Biochemist: The target is the flagellar secretion chaperone FliSB from Pseudomonas aeruginosa: MYAMKAMKQYQQVSIEAQVSDANPHRLIQLLMQGGLERLAQARGAMEREQIPEKGILIGKAIGIIGGLREALDSERGGELAGNLDRLYEYMIARLVEANTSNDTSLLDEVSALLLEVKSGWDGISH

The starting binder is: SDEEIEKIVKEFDKMTDDERVGFVAALVQLHGFIIKSKGKDSPEAQFMEKLLERLEERDPDAFQKVIDIFLKIFREYA

Computed backbone of the complex, before any changes:
């Protein structure tokens, strides 16, 4: 009881410290990095034929990209938001196909695209 | 230009709270996409930076709600 309460309190302080320094751009950067990590883990699980684990990991990557897409609101953002929305849509479709076909080249393709998009935010944190 | 920014701020003032949150969330993502496409020193990237600063001054609560949205995604999937 006391150890679990202290652990929960420590976790709360750590999250609050991260949030106190976070801005929306930094959070997008962290999300895209998390997506890249999930795809790398999924690639390894796919190679080892760990099908349930691979499905969970791809699903989490889809969840990150889908969440960013949902927040994009391409209707108000015009043509430029439409281009980014179509890129997110493409990534999700390729991940769904990668999951069903167990094709690591599709994971590699989405990882490269996500890394390219993320590079824009890597330059903002100054 | 400052004139274009003020026109956008005027339209922003007419938006509902939910519309403002959606607009800011889209602009933050577009800012990074513009930097990737055109460079951080491009006129487009500099315009977006100034616009986002002006909108944050106008409605900091909208920016906090965008942060909360991204944190929810992070906690659930990352």
């Amino acid at each position: 009881m006391y150890a679990m309460k202290a652990m929960k309190q420590y976790q709360q302080v750590s999250i609050e410290a991260q949030v106190s320094d976070a801005n929306p751009h930094r959070l997008i950067q962290l999300l895209m990095q998390g997506g890249l990590e999930r795809l790398a883990q999924a690639r390894g699980a796919m190679e080892r034929e760990q099908i349930p684990e691979k499905g969970i990991l791809i699903g989490k990557a889809i969840g990150i990209i889908g969440g960013l897409r949902e927040a994009l609101d391409s209707e108000r953002g015009g043509e430029l938001a439409g281009n980014l929305d179509r890129l997110y849509e493409y990534m999700i479709a390729r991940l769904v196909e990668a999951n069903t076909s167990n094709d690591t080249s599709l994971l590699d393709e989405v990882s490269a695209l996500l890394l390219e998009v993320k590079s824009g935010w890597d330059g903002i944190s100054h | 230009s400052d004139e274009e920014i003020e026109k956008i701020v005027k339209e922003f003032d007419k938006m509902t709270d939910d519309e403002r949150v959606g607009f800011v969330a889209a602009l933050v993502q577009l800012h990074g996409f513009i930097i990737k496409s055109k460079g951080k020193d491009s006129p487009e990237a500099q315009f977006m930076e100034k616009l986002l600063e002006r909108l944050e001054e106008r409605d900091p609560d909208a920016f906090q709600k965008v942060i909360d949205i991204f944190l929810k995604i992070f906690r659930e999937y990352a």

Structural biologist: Every structure and change in binding discussed here is predicted, not measured.

Biochemist: What happens with binder mutations K36L, in helix 2, and K40P, in a loop?

Structural biologist: The pair is predicted to be helpful and is kept. Leucine lies against target E116 as lysine does, while position 40 only grazes target G123 either way. These contacts don't explain the gain.

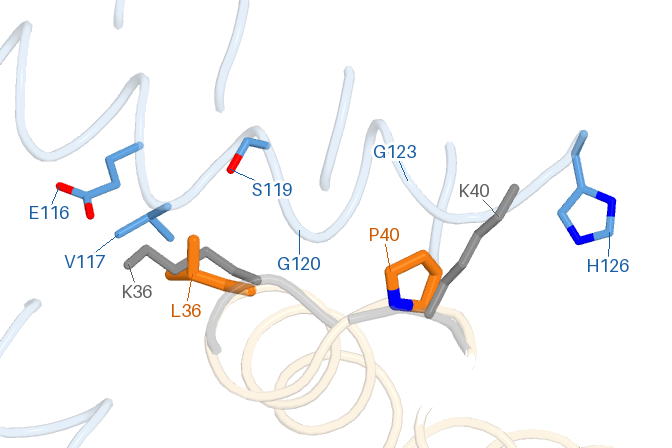
K36L and K40P near target E116 and G123, with old side chains gray, new ones orange and target residues blue. Dashes in these pictures mark polar contacts in a single prediction; the text follows the consensus of the predictions, so the two can differ.

Biochemist: What about V66F, in helix 4?

Structural biologist: It comes out far behind in the prediction and is dropped. Phenylalanine keeps valine's contact with target P24 and adds I28, but binder Q29 and H31 lose some of their original packing. The ring may crowd helix 2.

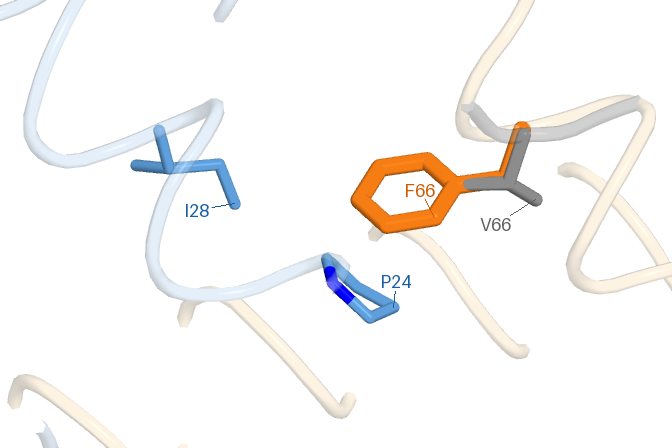
V66F beside target P24 and I28.

Biochemist: How does A26T in helix 2 fare with I67R and F74Y in helix 4?

Structural biologist: This step is superior by the score, so all three carry forward. Position 26 trades packing against target L72 for a hydrogen bond to the D73 backbone. Arginine retains contact with target P24 and L27 and bonds to the backbone of V19, S20 and A22. Tyrosine adds target V19 to L30 and L31. The new hydrogen bonds may help, but no mutation can take sole credit.

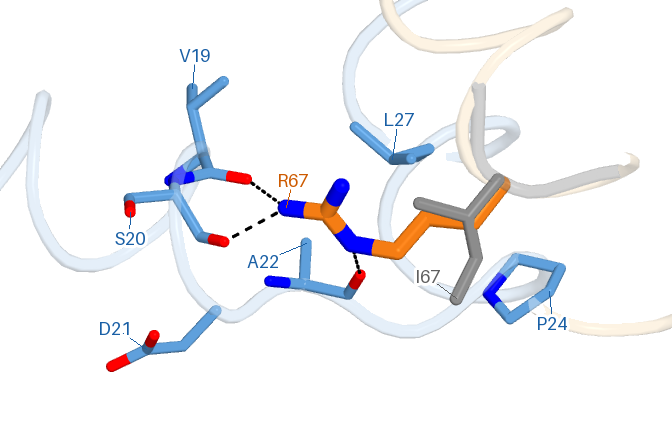
I67R with target V19, S20, A22, P24 and L27.

Biochemist: And S37L, in helix 2?

Structural biologist: It comes out slightly ahead in the prediction and becomes the best design so far. Serine has no lasting target contact, whereas leucine brushes target L80, perhaps covering a little more nonpolar surface.

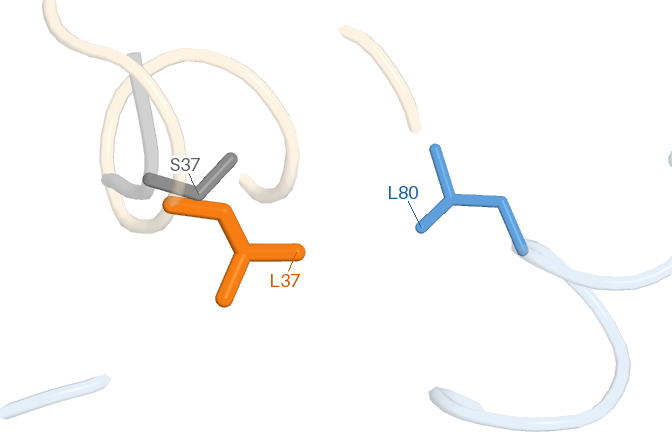
S37L near target L80.

Biochemist: What do V28Y and F33Y in helix 2 do alongside I73L in helix 4?

Structural biologist: They are predicted to be harmless, but bring no gain and aren't kept. Position 28 loses target I28 while retaining P24 and H25, and position 33 loses target N83 while retaining L80 and L84. Leucine adds target L68 to L31 and G67. Gains and losses may cancel.

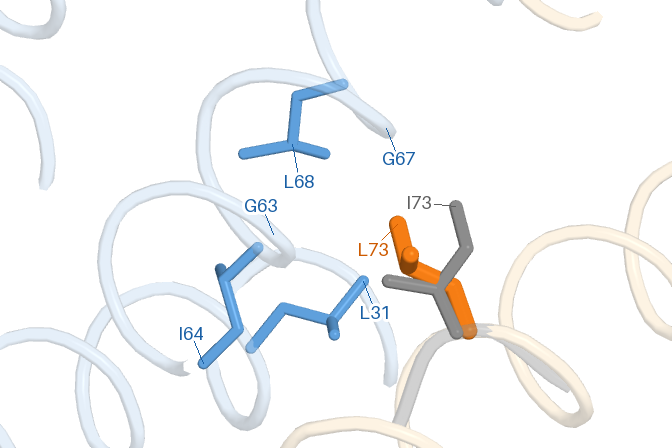
I73L with target L31, G67 and L68.

Biochemist: How about R75K and Y77F, both in helix 4?

Structural biologist: The prediction puts them level with the best design so far, which stays. Lysine loses arginine's salt bridge to target E16, while phenylalanine rests on target K60, G63 and I64 just as tyrosine does. Neither the bridge nor the hydroxyl appears essential.

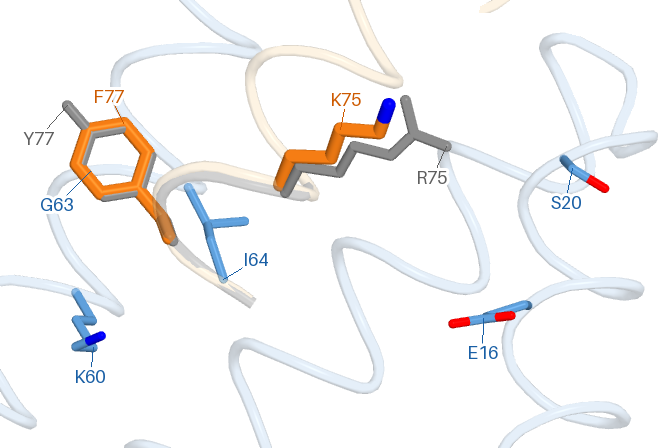
R75K and Y77F with target E16, K60, G63 and I64.

Biochemist: What if R67I restores the starting residue?

Structural biologist: That is predicted to be harmless, though arginine stays. Isoleucine cannot hydrogen-bond to the target's S20 backbone but still covers P24 and L27. This suggests that the earlier gain owes more to A26T, F74Y or both.

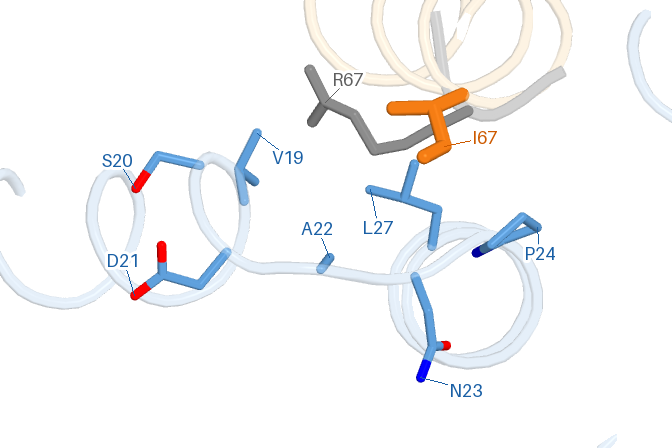
R67I beside target S20, P24 and L27.

Biochemist: What comes of G32W in helix 2 with Y77T in helix 4?

Structural biologist: By the score the pair is inferior, and it is set aside. Where glycine hardly meets the target, tryptophan reaches its I28, M32, V117, K118 and W121. Position 77 loses target K60 but gains a backbone hydrogen bond to R38. The cost could come from crowding at 32, losing the ring at 77, or both.

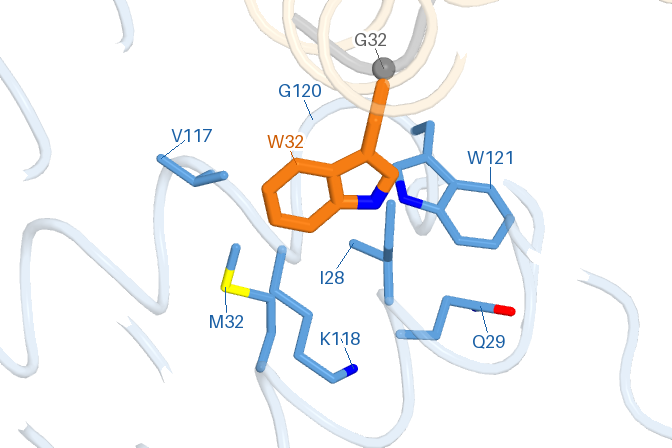
G32W among target I28, M32, V117, K118 and W121.

Biochemist: And F33W alone, in helix 2?

Structural biologist: It comes out about even in the prediction and isn't adopted. Tryptophan keeps target L80, N83 and L84, adds L87 and donates a hydrogen bond to the L80 backbone. The site seems to accept various aromatic rings without rewarding extra size.

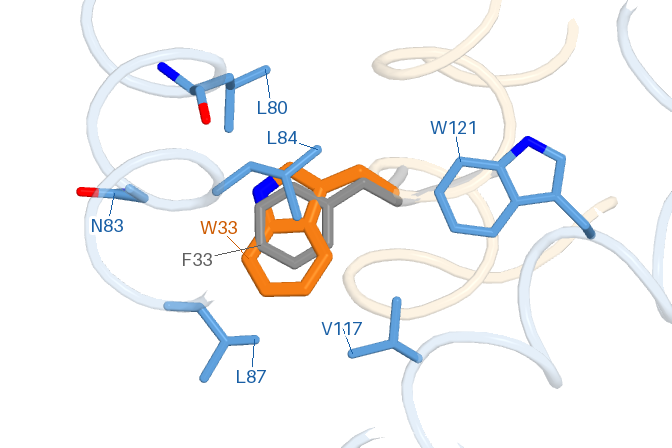
F33W with target L80, N83, L84 and L87.

Biochemist: What about M15I in a loop, T26Y in helix 2 and F70I in helix 4?

Structural biologist: Together they are predicted to be very harmful and are discarded. Binder F70 spans target P24, L27, I28, L31 and L68, whereas isoleucine misses L31 and L68. Position 26 moves its hydrogen bond from the target's D73 backbone to that of G77, and position 15 nearly lets go of target R76. An underfilled hydrophobic patch is plausible, but F70I isn't isolated.

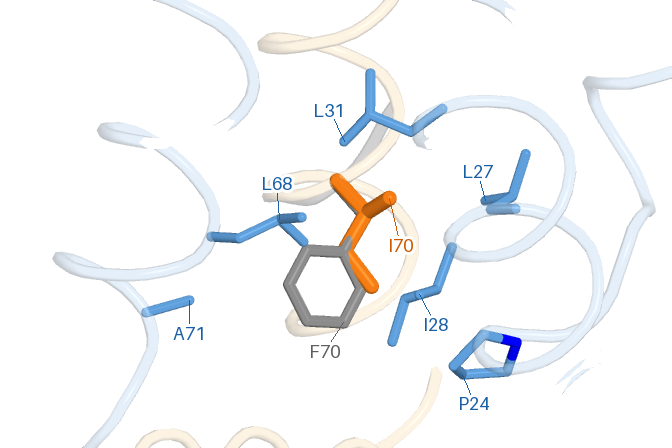
F70I with target P24, L27, I28, L31 and L68.

Biochemist: How do H31M in helix 2, R67M in helix 4 and A78Y at the C-terminus fare?

Structural biologist: They fall behind in the prediction, and none is kept. Binder M31 touches target H25 but lacks histidine's hydrogen bond to it and its contact with I124. Binder M67 loses the bond to target S20. Binder Y78 reaches target I15, G34 and E37 but gives up the backbone bond to R38. Since R67I is tolerated, positions 31 and 78 are likelier causes.

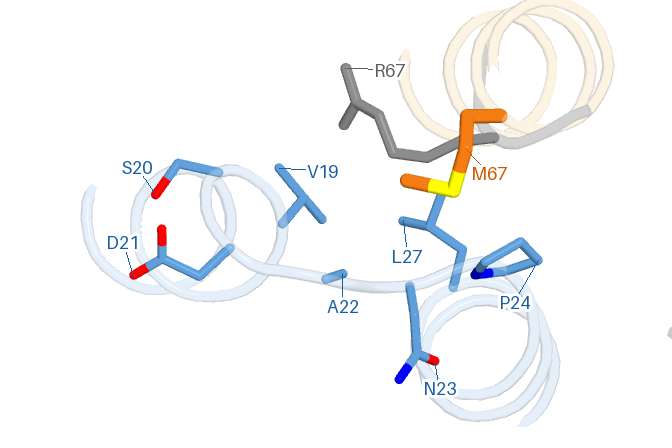
R67M near target S20, N23, P24 and L27.

Biochemist: What does R67Y do on its own?

Structural biologist: It is neither superior nor inferior by the score, so arginine remains. Tyrosine bonds to the target backbone at V19 as well as S20, and its packing shifts from P24 toward V19, S20, A22 and N23. Position 67 appears permissive.

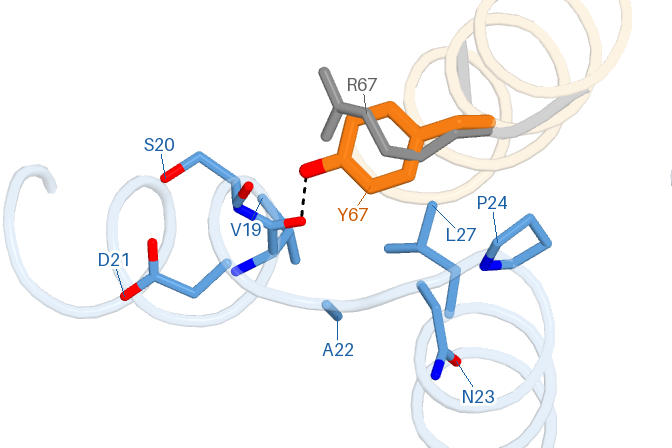
R67Y with target V19, S20, A22, N23 and L27.

Biochemist: And Q29I, in helix 2?

Structural biologist: This mutation is predicted to be harmful and is rejected. Glutamine hydrogen-bonds to target Y88 and the L68 backbone. Isoleucine keeps the packing against target L68 and L72 and adds I28, A71 and W121, but makes neither bond. Extra nonpolar contact apparently cannot replace those polar partnerships.

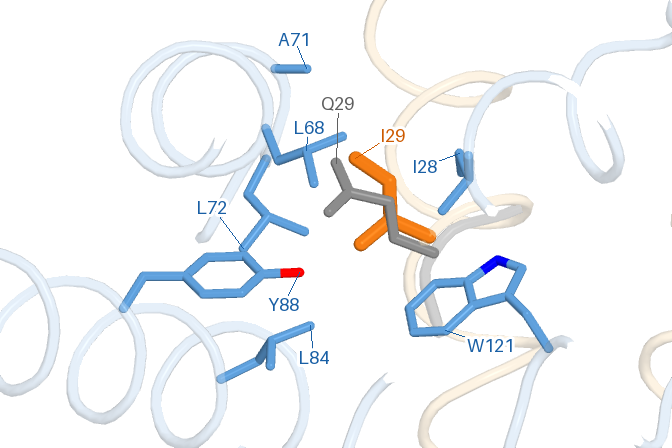
Q29I among target L68, L72, Y88 and W121.

Biochemist: What happens with A78Q at the binder's tip?

Structural biologist: The prediction is essentially unchanged, and alanine stays. Glutamine preserves the backbone hydrogen bond to target R38 and also bonds through its side chain. At a chain end, that addition may be too mobile to matter.

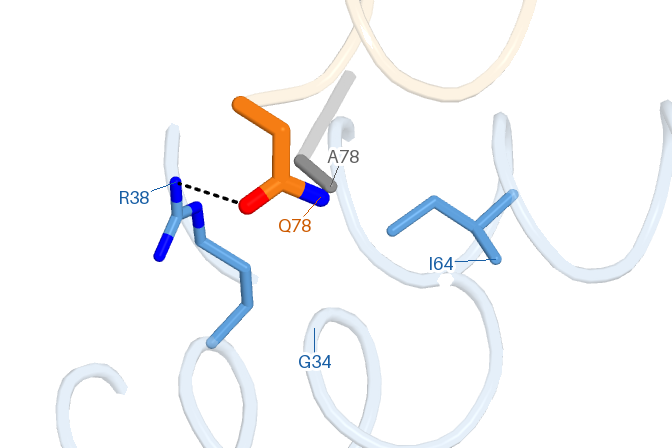
A78Q beside target R38.

Biochemist: How about F23L in helix 2 with I73L in helix 4?

Structural biologist: This step is predicted to be harmless, without displacing the best design so far. Binder L23 largely loses the ring's contact with target R76, while binder L73 again adds target L68. Either both effects are small or they offset each other.

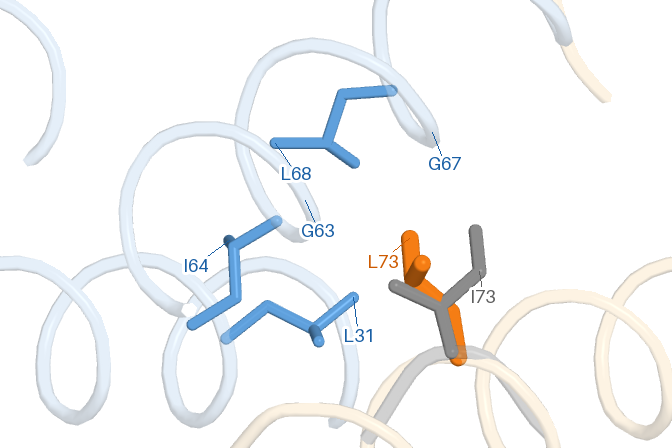
I73L near target L31, G67 and L68.

Biochemist: And F23Y, R67I and I73M, across the same helices?

Structural biologist: They come out level in the prediction and aren't carried forward. Tyrosine maintains the contact with target R76, isoleucine gives up the bond to target S20, and methionine adds target L68 to L31 and G67. Position 73 seems content with several nonpolar shapes.

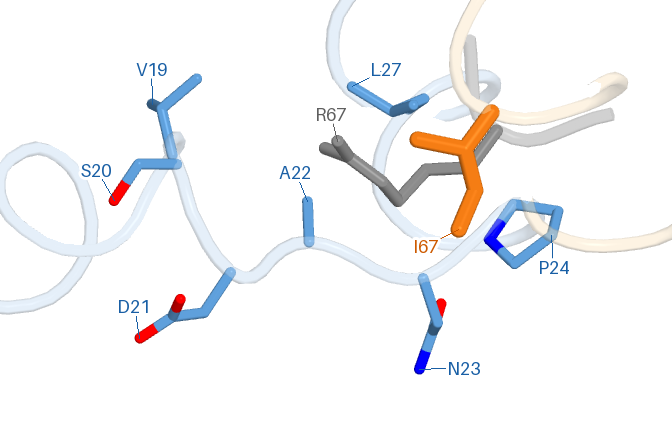
R67I with target S20, N23, P24 and L27.

Biochemist: What do G22S and V28T in helix 2 do with R75K in helix 4?

Structural biologist: By the score they roughly tie with the best design so far, which stands. Serine turns glycine's glancing contact with target D73 into a hydrogen bond. Position 28 exchanges packing against target P24, H25 and I28 for a backbone bond to W121, and lysine loses the bridge to target E16. The new bonds may balance the losses.

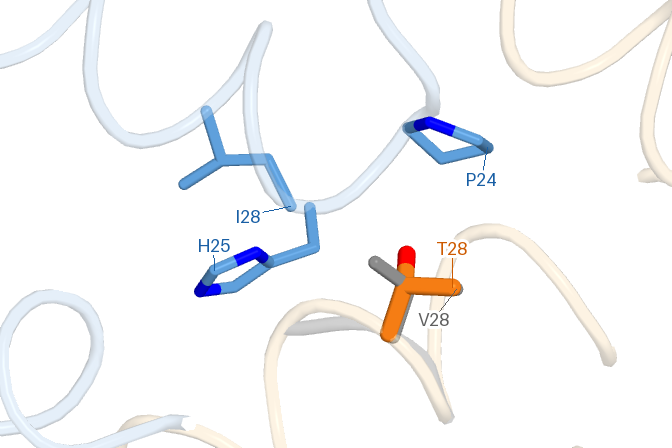
V28T near target P24, H25 and I28.

Biochemist: Which design is best overall?

Structural biologist: The one carrying A26T, K36L, S37L, K40P, I67R and F74Y. It comes out far ahead of the start in the prediction, with a confidently modelled interface: SDEEIEKIVKEFDKMTDDERVGFVATLVQLHGFIILLKGPDSPEAQFMEKLLERLEERDPDAFQKVRDIFLKIYREYA

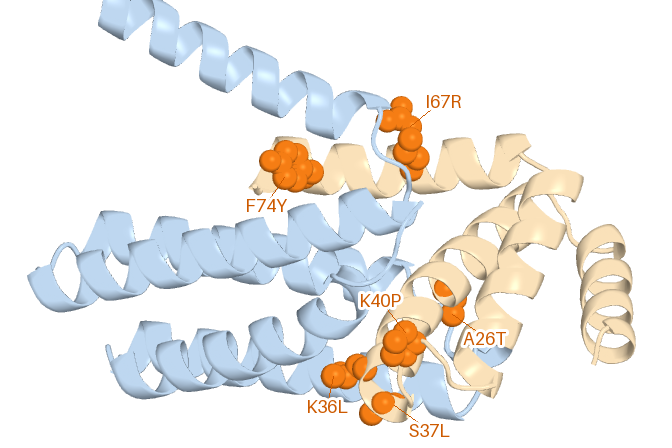
The final complex, with the target pale blue, the binder pale orange and side chains that differ from the start as orange spheres.

Biochemist: So what does this target want from a binder?

Structural biologist: The predictions favor two largely hydrophobic helix faces with well-placed polar anchors. In binder helix 2, the clearest case is Q29, whose amide bonds to target Y88 and the L68 backbone. Binder T26 and H31, bonding to target D73 and H25, have support only from combined mutations. Binder L30, I34 and an aromatic residue at 33 cover the patch around target L80, with a slight benefit from leucine at 37. Binder L36 and P40 are favored as a pair.

In helix 4, they favor a compact side chain at 66 and, less certainly, rings at 70, 74 and 77. Binder F70 and Y74 cover the surface around target L31, while binder Y77 lies over target G63 and I64. Positions 67 and 73 tolerate variety, and either alanine or glutamine at 78 preserves the backbone bond to target R38.

The predictions argue against phenylalanine at binder position 66, isoleucine at 29, and the combinations that remove the rings at 70 or 77, put tryptophan at 32, or pair methionine at 31 with tyrosine at 78. They favor preserving fit and polar anchors over simply adding contacts.